# Substitutions in a minibinder against a YjcQ family protein

The target was a YjcQ family protein from Bacillaceae.

Target sequence: MDRRKLIYSILKELDKGLEPMHTDYDVDLQFFGEVIEMINRKNLIENATVIRGGIGNPVKMTLLKHAKVTFDGMEYLENNSAWAKTYNTIKELRDWIK

Starting binder sequence: SELVEKLLKIFKEMEKDDEELGRKLIELLEKYENGEITFKEFYKSVRKELMKYVLEKANTPESIEKLYKYVKKIKPLIRKLQKEEEAKEKLKNQ

Here is the predicted structure of the unmutated complex.
Amino acid sequence: MDRRKLIYSILKELDKGLEPMHTDYDVDLQFFGEVIEMINRKNLIENATVIRGGIGNPVKMTLLKHAKVTFDGMEYLENNSAWAKTYNTIKELRDWIK
Amino acid sequence: SELVEKLLKIFKEMEKDDEELGRKLIELLEKYENGEITFKEFYKSVRKELMKYVLEKANTPESIEKLYKYVKKIKPLIRKLQKEEEAKEKLKNQ
Repeated sequence: MDRRKLIYSILKELDKGLEPMHTDYDVDLQFFGEVIEMINRKNLIENATVIRGGIGNPVKMTLLKHAKVTFDGMEYLENNSAWAKTYNTIKELRDWIK
Repeated sequence: SELVEKLLKIFKEMEKDDEELGRKLIELLEKYENGEITFKEFYKSVRKELMKYVLEKANTPESIEKLYKYVKKIKPLIRKLQKEEEAKEKLKNQ
């Protein structure tokens, strides 16, 4: 899977003040949490927490309510703007039932 | 139903572009029409397959644009089908 599309979409939602969830992308929580940890390691966001626990130390929760895109995260969005149409497609899929 | 036939037409067009995706979508439609899955199971499975395709396979500007157009066509049909299912449930309860 090309994680750049998901990273772009997560950053775009956070930049709008929204809280993306793994269910918005129909991916499992473990995978989503690992992507958030990658974003953290790349310093693209701040105030984001991935909670792990239990046997095997799986991801239990992602806390993104107060997460903010850093300067490096904004540069990522600018340099990867080709994924904007992918982001729009994801939004259309998410909004099917309203 | 007319909505099912419209969805089938779109899914067959998508099968010409990507056989695996189109075949999966057509199978889901057939299962829904045959009563093997509920409407809710149907639309969630279709959305999941399209989301997976967006994230994993739509990697060129052409493929992204084409997929977006398909999603825009499917969305109103899914919403109309939802309303038909809701109306059927109300009639059963009267």

All structures and outcomes described here were computed, so "better" and "worse" refer to predictions and not to measured affinities.

## Trial 1: K75E

K75E left predicted binding about the same as that of the starting design, which remained the baseline. In binder helix 4, Lys75 had formed a salt bridge with target Glu92 and rested against target Trp96. Glutamate kept the tryptophan contact but put a negative charge beside Glu92. Tolerance of this reversal suggested that the salt bridge contributed little.

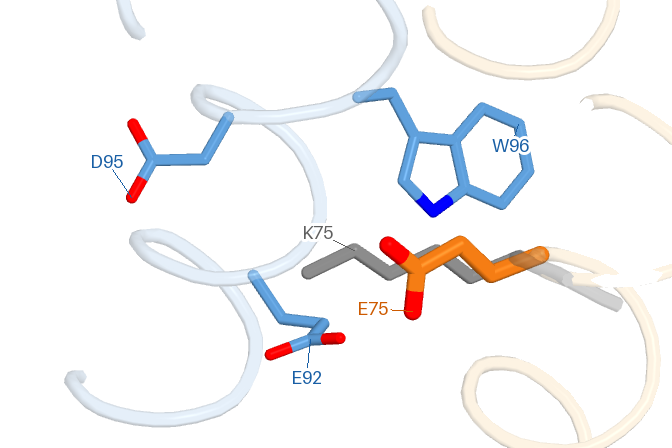
K75E is shown with the old side chain in gray, the new one in orange, and target Glu92, Asp95 and Trp96 in blue. Dashes in these pictures mark polar contacts in a single prediction; the text follows the consensus of the predictions, so the two can differ.

## Trial 2: V71Y

With V71Y, the design was predicted to bind about as well as the baseline, and the substitution was dropped. Val71, in binder helix 4, had touched target Glu92 and Leu93. The larger tyrosine also reached target Trp96 and hydrogen-bonded to Glu92. Packing lost nearby, including that of binder Leu67 against target Thr89, may have offset these gains.

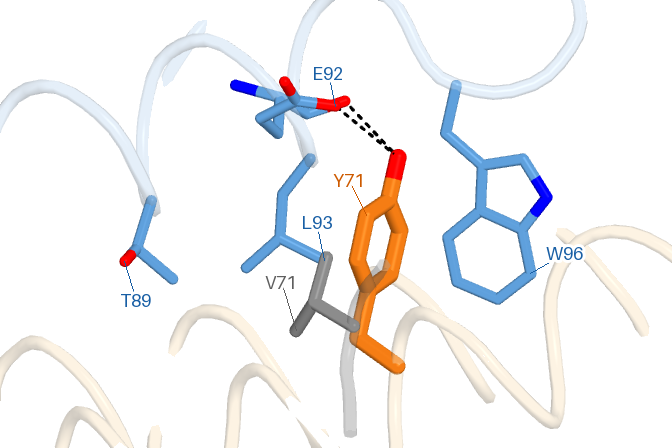
V71Y is shown beside target Thr89, Glu92, Leu93 and Trp96.

## Trial 3: M51V+K75R

M51V+K75R was predicted to bind worse and was not kept. Met51, in binder helix 3, had spanned target Tyr25, Asp26, Ile90 and Leu93, whereas the shorter valine reached only Tyr25 and Leu93. Binder Arg75 preserved the salt bridge to target Glu92 and added a hydrogen bond to the backbone of target Asp95. Reduced packing at position 51 was a plausible cause, although this pair alone could not establish it.

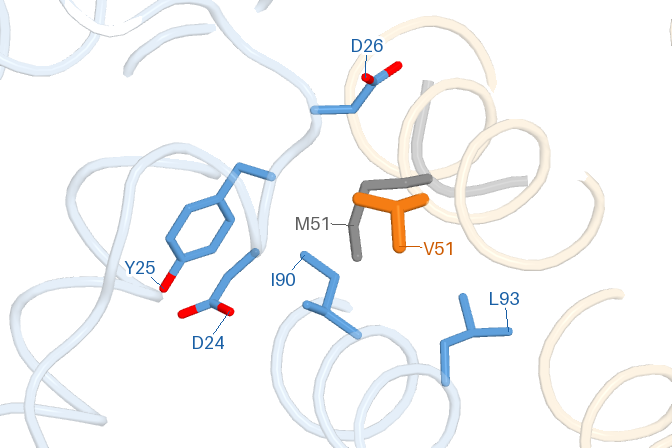
M51V is shown with target Asp24, Tyr25, Asp26, Ile90 and Leu93.

## Trial 4: K75R

K75R alone made no appreciable difference to predicted binding, so the baseline stood. Arginine again kept lysine's contacts with target Glu92 and Trp96 and reached target Asp95, while binder Lys72 lost its salt bridge to Glu92. This neutral result pointed to M51V as the likely liability in the preceding pair.

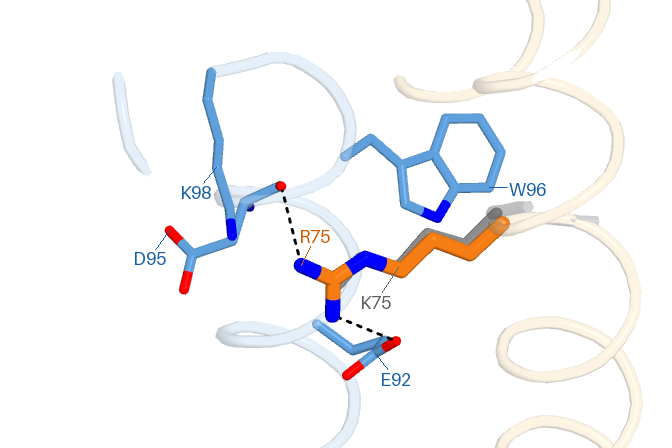
K75R appears with target Glu92, Asp95, Trp96 and Lys98.

## Trial 5: Y43K

The Y43K design was predicted to bind better and became the baseline. Tyr43, in binder helix 3, had lain against target Ile97. Lys43 instead packed against target Trp96 and made a backbone hydrogen bond to it. A helical turn away, binder Arg47 gained hydrogen bonds to the backbone of target Asp24 and Leu93, while some helix 4 contacts disappeared. The benefit may therefore have come from a broader resettling of the interface.

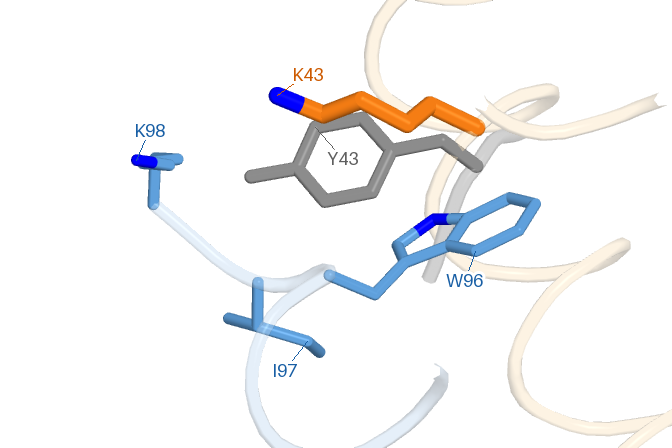
Y43K is shown near target Trp96, Ile97 and Lys98.

## Trial 6: R47G

R47G was predicted to bind better still and was carried forward with Y43K. Arg47, in binder helix 3, had made a salt bridge to target Asp26, hydrogen bonds to the target backbone and a packing contact with target Trp96. Glycine only grazed the target, but binder Lys44, Lys48 and Met51 all gained contact with target Ile97. Removing the long side chain apparently let this hydrophobic residue settle against the helix, outweighing both the lost polar bonds and glycine's usual cost to helix stability.

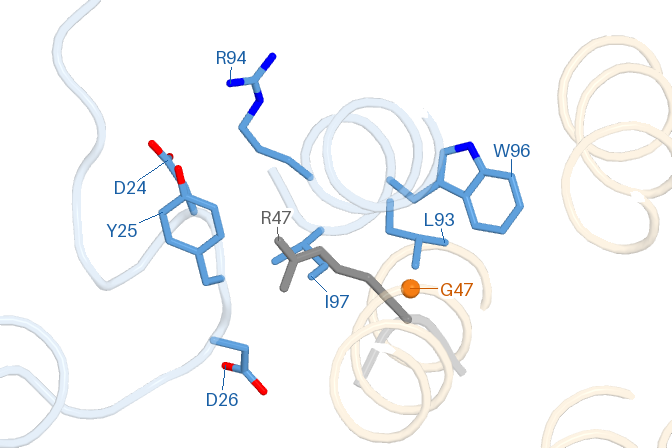
R47G is shown among target Asp24, Tyr25, Asp26, Leu93, Arg94, Trp96 and Ile97.

## Trial 7: K44R

Predicted binding was essentially unchanged by K44R, and the baseline stayed as it was. Like lysine, arginine at this helix 3 position lay against target Ile97, and it added a hydrogen bond to that residue's backbone. Such bonds compete with bonds to water, which may explain the lack of a clear gain.

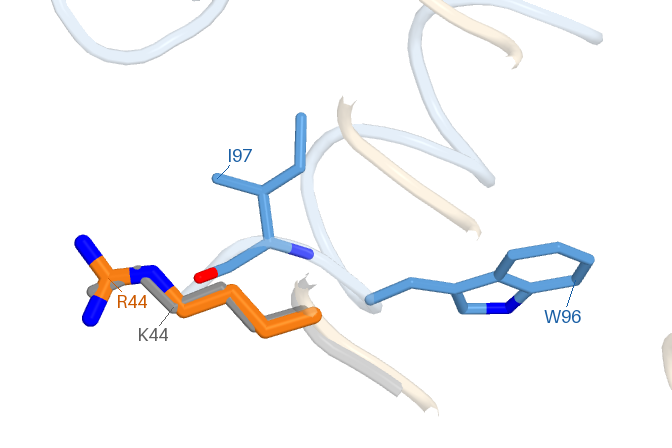
K44R appears beside target Trp96 and Ile97.

## Trial 8: G47K

G47K was predicted to bind far worse and was rejected. Where glycine had left space, lysine formed a salt bridge with target Asp26, hydrogen-bonded to the backbone of target Thr23 and touched target Leu93 and Ile97. However, binder Lys44, Lys48 and Met51 all lost their packing against Ile97. This supported the idea that the space at position 47 was itself useful.

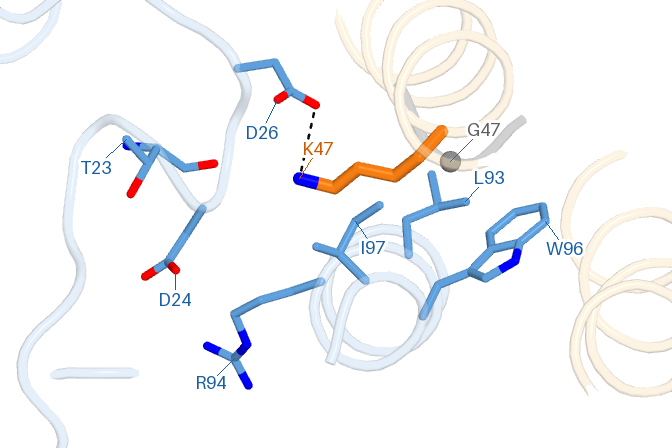
G47K is shown with target Thr23, Asp24, Asp26, Leu93, Arg94, Trp96 and Ile97.

## Trial 9: K44R+V54A

K44R+V54A gave a design predicted to bind better, and both substitutions entered the baseline. Binder Arg44 again hydrogen-bonded to the backbone of target Ile97. Farther along helix 3, Ala54 kept valine's backbone hydrogen bond to target Lys5 but gave up its contact with target Ile90, which binder Leu55 now touched. Because K44R alone had been neutral, V54A probably made the difference, by itself or together with Arg44. Alanine's small size and preference for helices may both have helped.

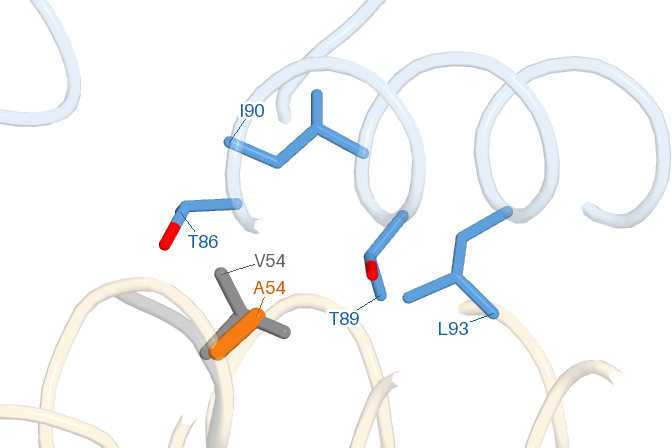
V54A is shown with target Thr86, Thr89, Ile90 and Leu93.

## Trial 10: K12E

The K12E design was predicted to bind much like the baseline and was not adopted. Neither lysine nor glutamate at this site in binder helix 1 made a persistent contact with the target, consistent with the charge reversal mattering little.

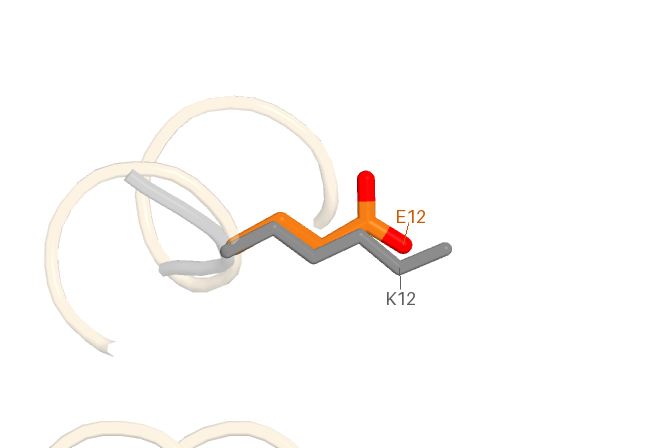
K12E is shown with no target residue close enough to be drawn.

## Trial 11: M51N+A54Q

With M51N+A54Q, the binder was predicted to bind far worse, and the pair was discarded. Binder Met51 had packed against target Tyr25, Ile90, Leu93, Arg94 and Ile97, whereas asparagine offered only a hydrogen bond to target Asp26. Binder Gln54 added a hydrogen bond to target Lys5 and touched Ile90 and Leu93, but binder Arg44 lost its hold on Ile97. Taking methionine off a largely hydrophobic patch was a likely cost, though its effect could not be separated from that of enlarging position 54.

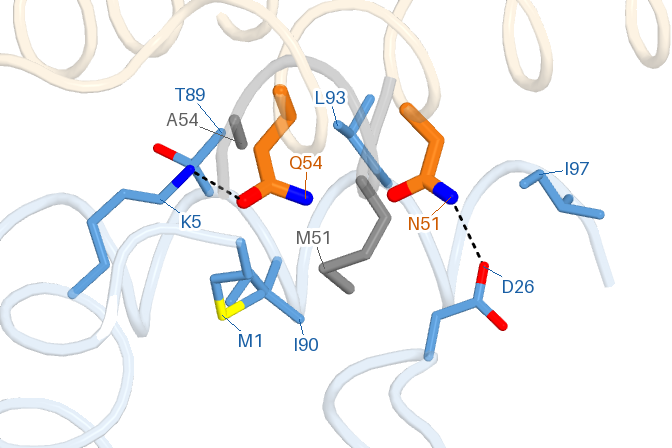
M51N+A54Q is shown with target Met1, Lys5, Asp26, Thr89, Ile90, Leu93 and Ile97.

## Trial 12: R44S+K75Q

R44S+K75Q was predicted to bind worse, leaving the baseline in place. Binder Ser44 retained both the packing and the hydrogen bond with target Ile97. Binder Gln75 replaced the salt bridge to target Glu92 with a hydrogen bond, and binder Leu55 lost contact with target Ile90. These changes did not clearly explain the result, particularly since position 75 had earlier tolerated glutamate, and neither substitution was tested alone.

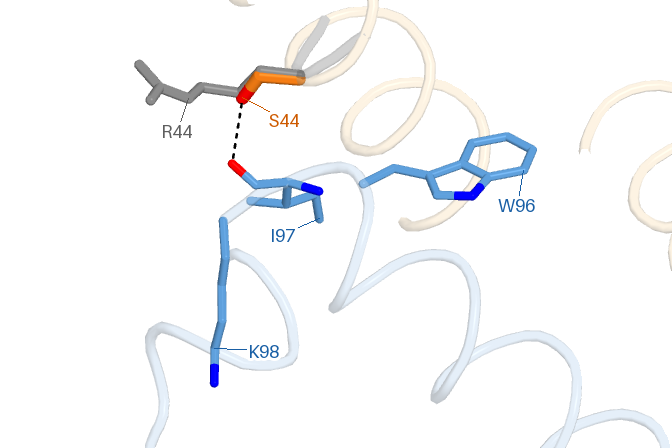
R44S appears with target Trp96, Ile97 and Lys98.

## Trial 13: I74V

I74V had little effect on predicted binding and was not retained. Both isoleucine and valine at this helix 4 position rested against target Trp96, so the smaller hydrophobic side chain appeared sufficient.

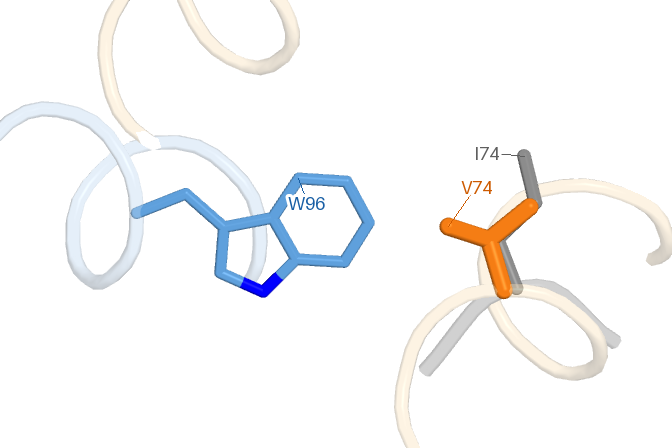
I74V is shown next to target Trp96.

## Trial 14: I64T+V71T

The prediction for I64T+V71T was about level with the baseline, and neither substitution was kept. In binder helix 4, position 64 shifted from target Trp83 to Lys85 and Thr86. Position 71 lost target Trp96 but still touched Glu92 and Leu93. Threonine's branched shape resembles that of the residues it replaced, and new packing by binder Tyr68 and Lys75 may have compensated for the losses.

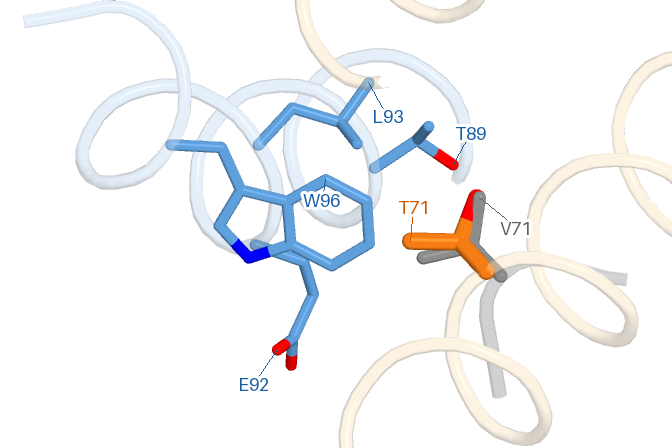
V71T is shown with target Thr89, Glu92, Leu93 and Trp96.

## Trial 15: K48Y

The K48Y design was predicted to bind far worse and was set aside. Tyrosine in binder helix 3 touched target Asp26 and Ile97, just as lysine had. Elsewhere, binder Arg44 lost its hydrogen bond to Ile97, and binder Val71 lost contact with target Glu92. Removing a positive charge near Asp26 or placing a rigid ring beside Ile97 could have hurt, but the contacts alone did not account for so large a drop.

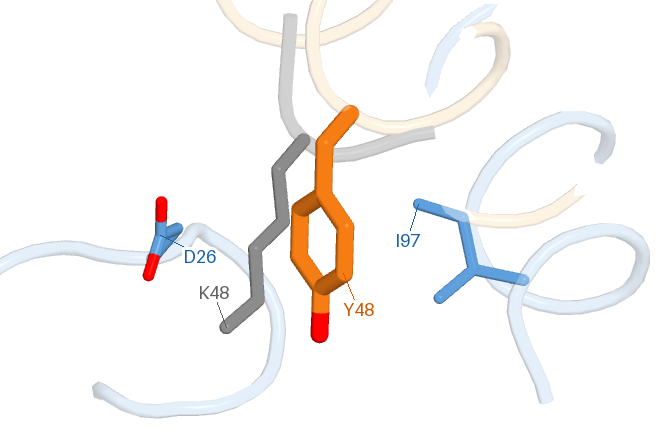
K48Y appears beside target Asp26 and Ile97.

## Trial 16: K69N

K69N was predicted to bind about equally well and was not carried forward. Although position 69 lay in binder helix 4 beside interface residues, neither lysine nor asparagine engaged the target consistently.

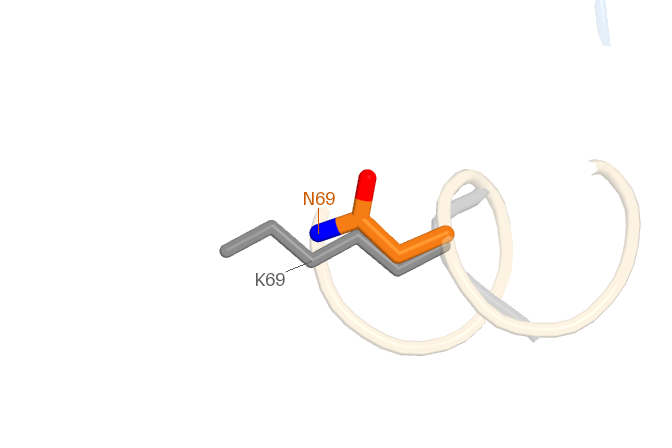
K69N is shown without target residues, as none is near enough to draw.

## Trial 17: Q82R

After Q82R, predicted binding stayed about the same, and the baseline was unchanged. Gln82, in binder helix 4, had touched target Ile97 in the starting design but had no lasting target contact by this stage. Arginine did not establish one either.

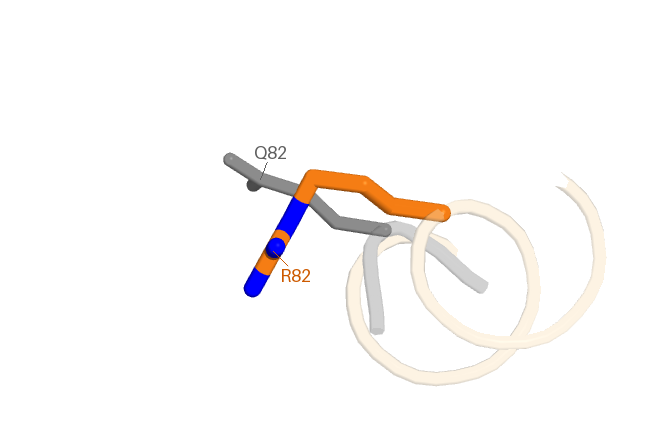
Q82R is shown with no target residue within drawing range.

## Trial 18: G47R

G47R, which restored the starting residue, was predicted to bind worse and was rejected. Arginine recovered its salt bridge to target Asp26 and its hydrogen bonds to the target backbone, and it touched target Leu93, Trp96 and Ile97. Meanwhile, binder Arg44 and Lys48 lost their contacts with Ile97. As with lysine, a long side chain here seemed to keep Ile97 from nestling against helix 3.

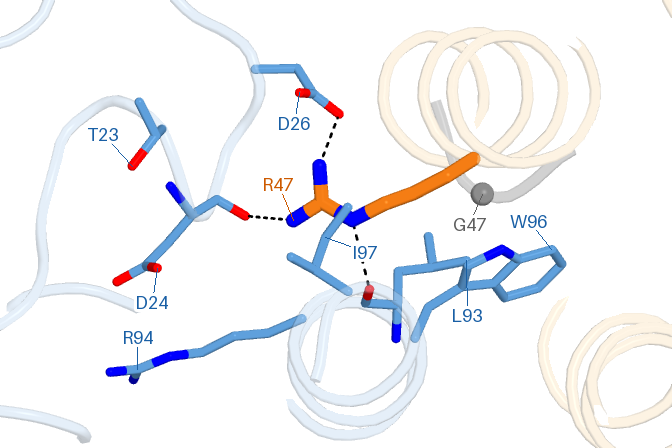
G47R is shown among target Thr23, Asp24, Asp26, Leu93, Arg94, Trp96 and Ile97.

## The final design

The best design overall carried Y43K+K44R+R47G+V54A. It was predicted to bind far better than the starting design, and its interface was modelled with confidence.

Final binder sequence: SELVEKLLKIFKEMEKDDEELGRKLIELLEKYENGEITFKEFKRSVGKELMKYALEKANTPESIEKLYKYVKKIKPLIRKLQKEEEAKEKLKNQ

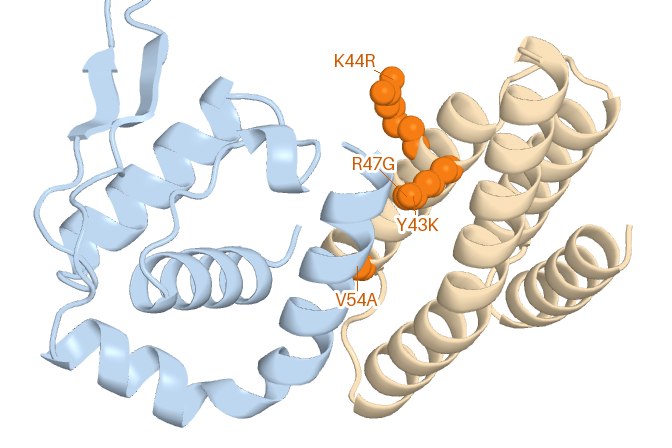
The whole final complex is shown with the target in pale blue, the binder in pale orange and the side chains that differ from the start as orange spheres.

## What this target wants from a binder

The predictions favored close packing of binder helices 3 and 4 over the hydrophobic surface formed by target Ile90, Leu93, Trp96 and Ile97. On helix 3, they preferred glycine at 47, apparently to make room for Ile97, and a long hydrophobic methionine at 51. Lysine did better than tyrosine at both 43, beside target Trp96, and 48, beside target Asp26 and Ile97. A small alanine at 54 was favored in combination with arginine at 44.

Binder Val46 and Leu50 also covered target Trp96, and the end of helix 3 and the following loop hydrogen-bonded to target Lys5, though the need for these contacts was not tested. Helix 4 was more tolerant, accepting valine at 74, tyrosine or threonine at 71, and either charge at 75.

The predictions argued against long, charged side chains at 47 and tyrosine at 48. They also disfavored both pairs that shortened Met51, as well as R44S+K75Q. Extra hydrogen bonds and salt bridges were a poor guide to predicted binding, especially when they came at the expense of packing around target Ile97.